# Shaping a minibinder to a helix of a GspH domain

A phenylalanine sits midway along a helix of the target, a bacterial general secretion pathway GspH domain-containing protein. Arginines lie toward one end of that helix, a valine toward the other, and hydrophobic loop residues alongside. The binder is an 82-residue helical miniprotein.

Target sequence: MAVMTLFVTMAMPRFRDKLDLDLKRQARMLSGTIRFLYNQAAVKNKTYRLHYDLDKQTYWVESSAKHIRLSETTHSKSPWDKDEKPKSSFTEDKEFLKKPVELRKKIKFKDIKTEASSLPITSGAAYTHFFPHGYAEQTQIRLETEKGKIFTIVVQPLTGMAKVYDHDLKE

Starting binder: MEELVKEYKRLADELIREIKEAKKRGDEEKADELIDEAFDINNEIADVLTQLVRSGDDEEIRRLFSELQKINQELFDFLMEV

Backbone model:
């Protein structure tokens, strides 16, 4: 019994390391994309956004030829604002990501919280906007493995840094 | 300033080669370290690009910008595929 337990214990770190490594790589790839787009918005004088598809576990870049104000992307319902479907001026932009990026095998978006919503988004579409004057929409992205391990990515609005935490952040 | 572009180009090319070599020999730990470094270098290049946009509009700045942007994009493309 003790010998089998020791052998299993020695082998399990190797499996966890592989899945944990894939999670780390996914978080790094996404955070690197976020930082890249933050700078590219200024460089190109365009508004970009990452489009996250939490159903298909993909993300891609979209851009707009129009200058988009932060207030137009951070929808808070007020008494005088109509609750209409926003007409998107964003189209897929293949300059930086040639095709939608699929999350690595056995990794999914657990949820995404943005300034545009009061609750974490668990399915459908979510967005992080990047504005040409050096502002990125505050976003929290939780990536989850099939074994329940979570990495949390937090986008810092004024620097475009996408800090990666190897655990769940409560708030 | 042209020396900075050459240094970033050389560093990016070296990192790409070393990452490929490390992955080819199965050294996943070394590959991971090099990938982290490559992301850091690409962020540095992006910061220089932002500074060049703010430095005015002359032919030398535009040329340096174009060259750095190529390196920035090439390294980004590689990192998205690793």
């Amino acid at each position: 019994m003790a010998v089998m337990t020791l052998f299993v214990t020695m082998a399990m770190p190797r499996f966890r390391d592989k899945l944990d490594l894939d999670l780390k790589r996914q978080a790094r790839m996404l955070s690197g994309t976020i930082r890249f787009l933050y700078n590219q918005a200024a460089v190109k004088n365009k508004t970009y956004r990452l489009h996250y598809d939490l159903d298909k576990q993909t993300y891609w870049v979209e851009s707009s030829a129009k200058h988009i104000r932060l207030s137009e992307t951070t929808h808070s319902k007020s008494p005088w604002d109509k609750d209409e479907k926003p007409k998107s001026s964003f189209t897929e932009d293949k300059e930086f990501l040639k095709k939608p990026v699929e999350l690595r095998k056995k990794i999914k978006f657990k949820d995404i919280k943005t300034e545009a919503s009061s609750l974490p988004i668990t399915s459908g579409a979510a967005y992080t906007h990047f504005f040409p004057h050096g502002y990125a929409e505050q976003t929290q992205i939780r990536l989850e493995t099939e074994k329940g391990k979570i990495f949390t990515i937090v986008v810092q609005p004024l620097t475009g840094m996408a800090k990666v935490y190897d655990h769940d952040l409560k708030e | 300033m042209e020396e900075l572009v050459k240094e970033y180009k050389r560093l990016a090319d070296e990192l790409i080669r070393e990452i490929k070599e490390a992955k080819k020999r199965g050294d996943e730990e070394k590959a991971d370290e090099l990938i982290d470094e490559a992301f850091d270098i690409n962020n540095e290049i992006a910061d220089v690009l932002t500074q060049l946009v703010r430095s005015g509009d002359d032919e030398e700045i535009r040329r340096l910008f174009s060259e750095l942007q190529k390196i920035n994009q090439e390294l980004f493309d590689f990192l998205m595929e690793v």

All structures and outcomes here are computational predictions, untested by experiment. Each design makes one replacement in the reference, the leading binder at that moment.

## Binder helices 1 and 2

What does K24R do in the binder's first helix? Predicted affinity stays about the same. Neither lysine nor arginine keeps up a contact with the target, so the interface has little to register, and the reference is unchanged.

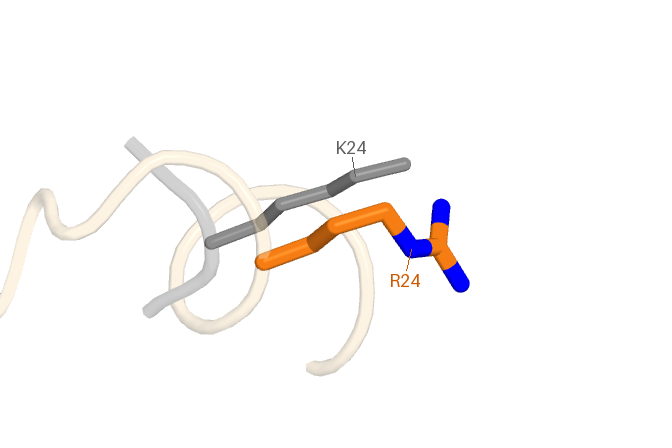
K24R, with no target residue near enough to draw; in all close-ups the old side chain is gray, the new one orange and target residues blue. Dashes in these pictures mark polar contacts in a single prediction; the discussion ignores those that don't recur across predictions.

How does T50V fare in helix 2? Computed binding goes up. Threonine only grazes the target's Asn39, whereas valine rests against it, although binder Phe39 loses touch with the target's Met29. Trading a hydroxyl for a methyl keeps the shape and probably makes the side chain easier to bury. Val50 joins the reference.

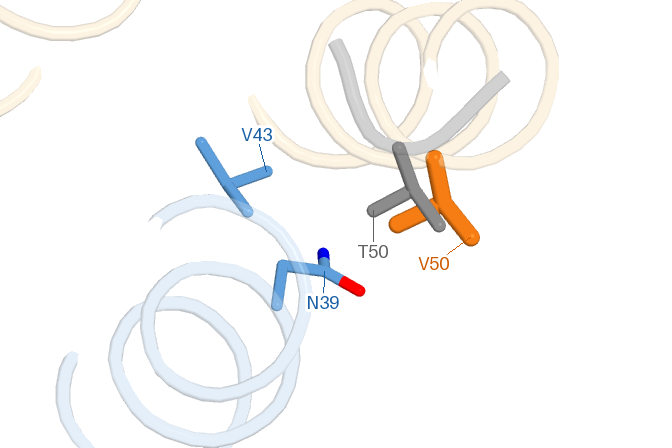
T50V with the target's Asn39 and Val43.

## Helix 3 and the target's aromatic patch

What follows from N72M? Predicted affinity falls. Both asparagine and methionine lie against the target's Phe36, but binder Val50 now parts from target Asn39, and binder Gln73 from target Phe96. The longer side chain may disturb the seating of both helices. Asn72 stays.

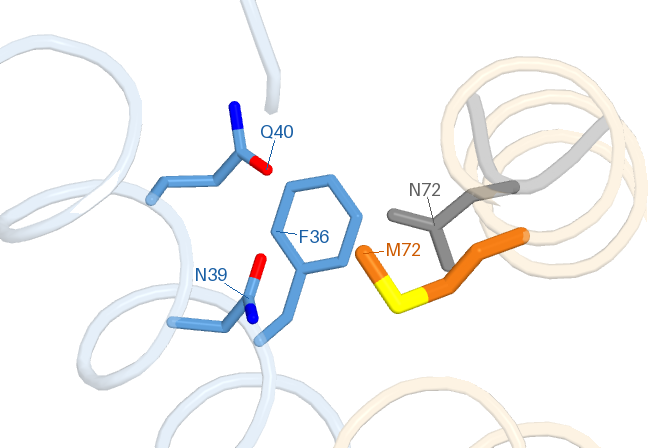
N72M with the target's Phe36, Asn39 and Gln40.

And Q73L, one position along? This design is a better predicted binder. Glutamine meets only the target's Phe96, while leucine reaches its Phe36 too, and binder Gln69 gains a hydrogen bond to target Gln40. A branched hydrocarbon plausibly suits these aromatic rings better than a polar amide does. Leu73 is carried forward.

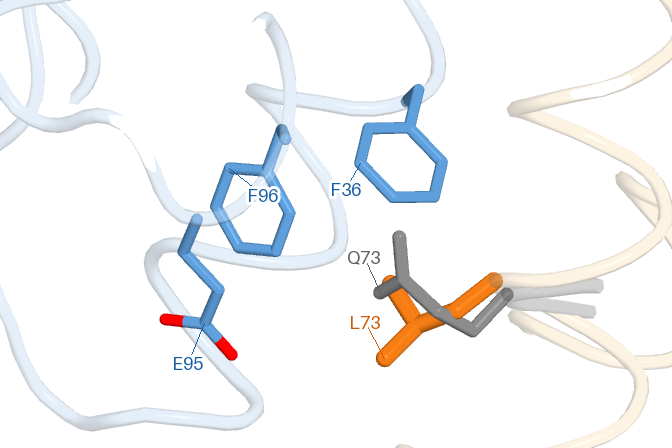
Q73L with the target's Phe36, Glu95 and Phe96.

## Helix 2 along the target helix

What happens with D32Y? Computed binding goes down sharply. Aspartate forms salt bridges with the target's Arg25 and Arg28, plus a backbone hydrogen bond to Arg28; tyrosine merely leans on Arg25. Binder Ile35 also loses target Arg28, though binder Asp40 picks up a salt bridge to it. A bulky neutral ring seems a poor substitute for a negative charge beside these arginines, and Asp32 is kept.

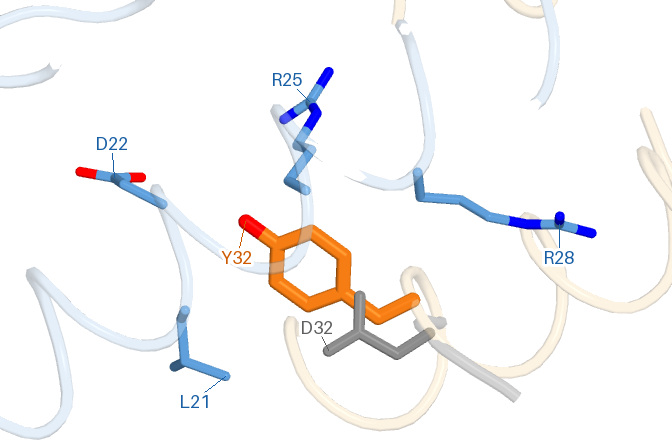
D32Y with the target's Leu21, Asp22, Arg25 and Arg28.

Where does N43K lead? It gives a poorer predicted binder. Asparagine brushes the target's Arg35, while lysine brushes its Met161 instead. Hydrogen bonds vanish from the binder's Asp32 to target Arg28 and from its Asn72 to target Gln40. A long, positive side chain may sit badly near Arg35, so the reference keeps Asn43.

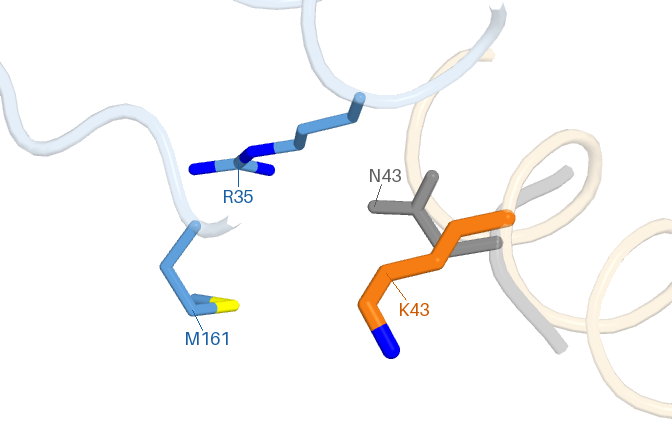
N43K with the target's Arg35 and Met161.

What is the effect of F39M? Predicted affinity falls steeply. The binder's phenylalanine covers the target's Arg28 and Gly32, but methionine retains only Arg28, and binder Asp32 loses its backbone hydrogen bond to that arginine. Glycine leaves an open spot on a helix, which a broad ring probably fills better than a flexible chain. Phe39 remains.

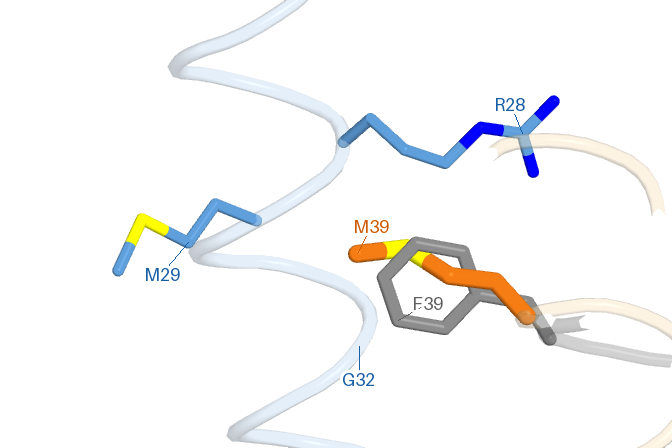
F39M with the target's Arg28, Met29 and Gly32.

How does A46G turn out? Computed binding goes up by a large margin. Alanine presses against the target's Asn39, whereas glycine hardly reaches it. Meanwhile, binder Asp47 gains a hydrogen bond to that asparagine, and binder Asn72 settles against target Phe36. Glycine usually destabilizes a helix, but removing the methyl may give Asn39 room and let neighbouring residues fit more closely. Gly46 enters the reference.

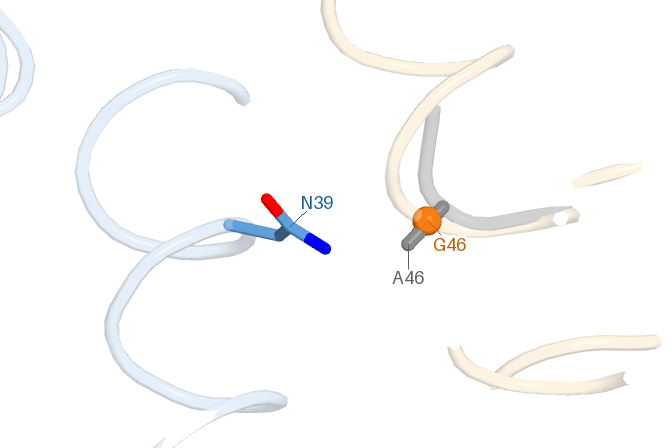
A46G with the target's Asn39.

## The arginine end and the binder's C-terminus

What about E29D, early in helix 2? Predicted affinity holds roughly level. The replacement shortens the side chain and preserves its charge, and neither version has a lasting contact with the target. Glu29 stays.

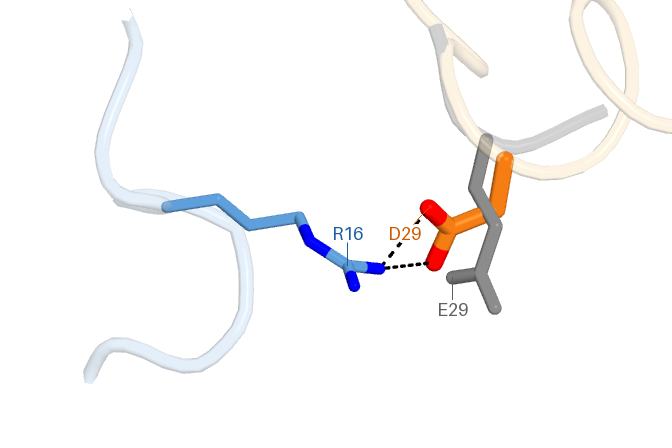
E29D with the target's Arg16.

What does V82Q do at the end of the chain? Computed binding hardly moves. Valine skims the target's Arg104, and with glutamine a backbone hydrogen bond forms to it. Such a bond may be worth little at a terminus that is probably mobile. The reference retains Val82.

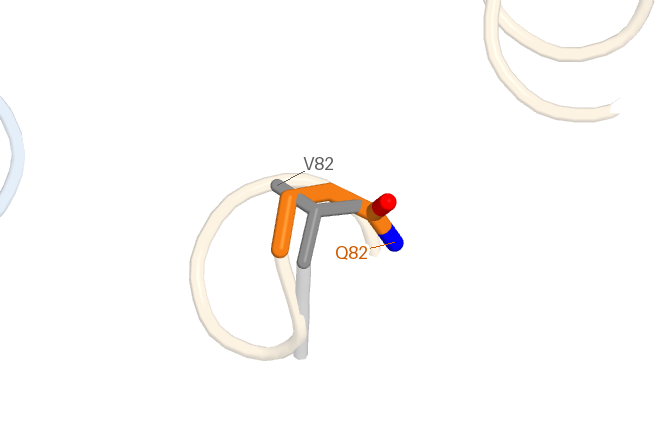
V82Q, with no target residue near enough to draw.

How does the binder respond to D36T? It is about as good a predicted binder as the reference. Aspartate's salt bridge with the target's Arg28 becomes a hydrogen bond from threonine, which suggests that a small polar group can serve here without a charge. The replacement is not adopted.

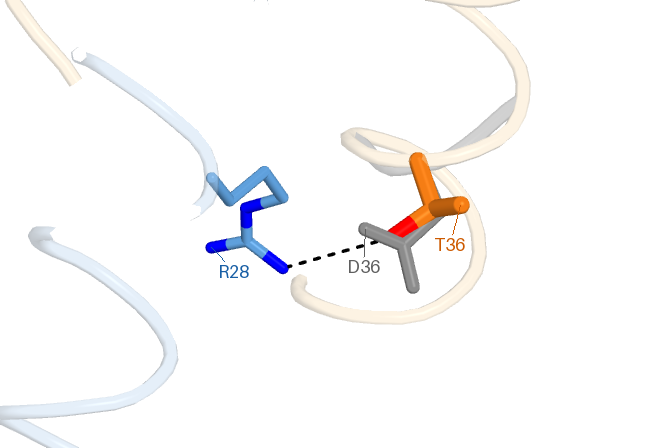
D36T with the target's Arg28.

## Across the face of helices 2 and 3

What comes of F76I in helix 3? Predicted affinity falls a long way. Phenylalanine spans the target's Thr33, Phe36, Phe96 and Leu97, while isoleucine reaches only Phe36. The hydrogen bond from binder Gln69 to target Gln40 also goes, although binder Asp32 adds a close contact with target Arg25. Hydrophobicity alone appears insufficient: the pocket seems to need the ring's reach. Phe76 is retained.

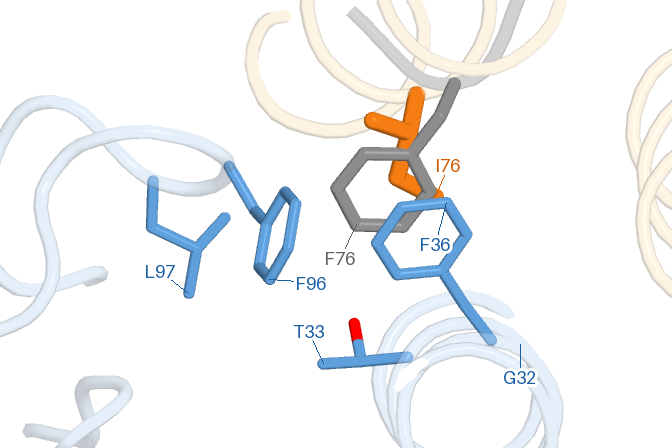
F76I with the target's Gly32, Thr33, Phe36, Phe96 and Leu97.

Back in helix 2, what does D36H do? Computed binding goes down. Histidine lies against the target's Arg28 without aspartate's salt bridge. That arginine also loses its backbone hydrogen bond with binder Asp32 and its contact with binder Ile35. Backbone hydrogen bonds appear from binder Glu28 to target Arg25 and from binder Val82 to target Arg104, but the binder's Lys23 comes near the like-charged Arg25.

Since threonine is tolerated, lost charge alone is an unlikely cause; the ring may crowd Arg28 while offering it no hydrogen bond. Asp36 stays.

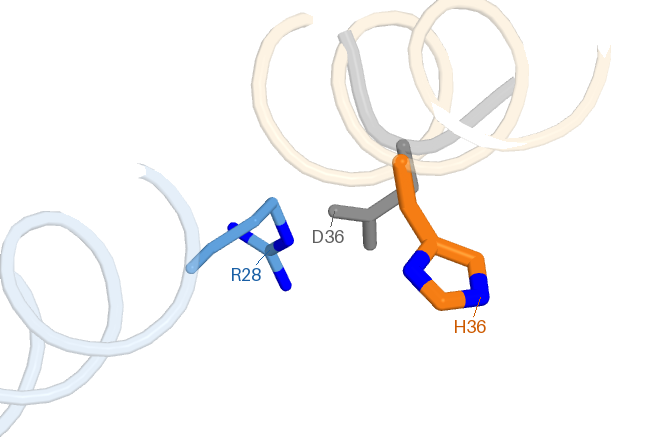
D36H with the target's Arg28.

What is the result of V53E, late in helix 2? The design is a poorer predicted binder. Valine and glutamate both make only glancing contact with the target's Ala42 and Val43, so the contacts do not explain the difference. A charge beside these nonpolar residues may be unfavorable. Val53 is kept.

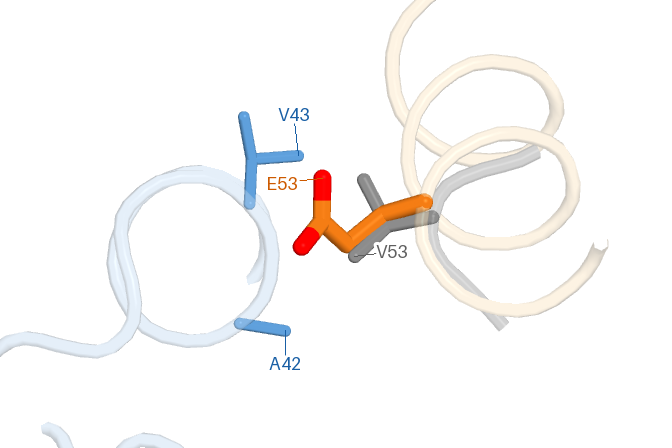
V53E with the target's Ala42 and Val43.

How does Q69D play out in helix 3? Predicted affinity is essentially unchanged. Glutamine hydrogen-bonds to the target's Gln40, which the shorter aspartate only just reaches, so that bond looks dispensable. The reference keeps Gln69.

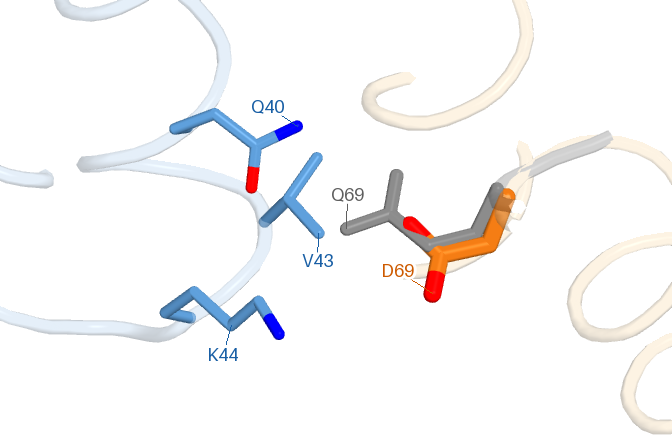
Q69D with the target's Gln40, Val43 and Lys44.

## The whole interface

The best design carries T50V, Q73L and A46G. It is a far better predicted binder than the starting sequence, and its interface is modelled with confidence.

Final binder: MEELVKEYKRLADELIREIKEAKKRGDEEKADELIDEAFDINNEIGDVLVQLVRSGDDEEIRRLFSELQKINLELFDFLMEV

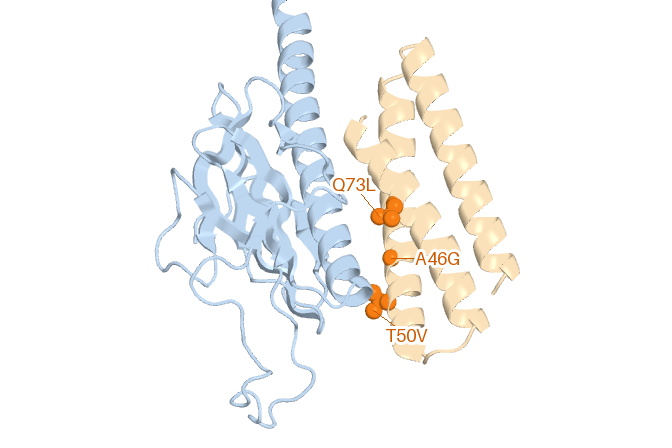
The final complex, with the target pale blue, the binder pale orange and the side chains that differ from the start as orange spheres.

The predictions favor aromatic rings at two binder positions: Phe39 over the target's Arg28 and Gly32, and Phe76 among its Thr33, Phe36, Phe96 and Leu97. A nonpolar Leu73 suits the same aromatic patch, with a compact Asn72 beside it. Binder Met80 and Phe65 extend the hydrophobic contact to the target's Met29 and Val43 respectively, though neither is varied here.

Facing the target's Arg25 and Arg28, the predictions favor an acidic Asp32 on the binder, while position 36 accepts a small hydrogen-bonding residue, aspartate or threonine. Around the target's Asn39, they favor leaving room with binder Gly46 and supplying a nonpolar Val50, with Asp47 between them bonding to the target's Asn39 and Arg35.

On the binder, the replacements to avoid are those that give up the ring at 39 or 76, add a ring at 32 or 36, or place methionine at 72, lysine at 43 or glutamate at 53. The changes tried at 24, 29, 69 and 82 make little difference to predicted binding.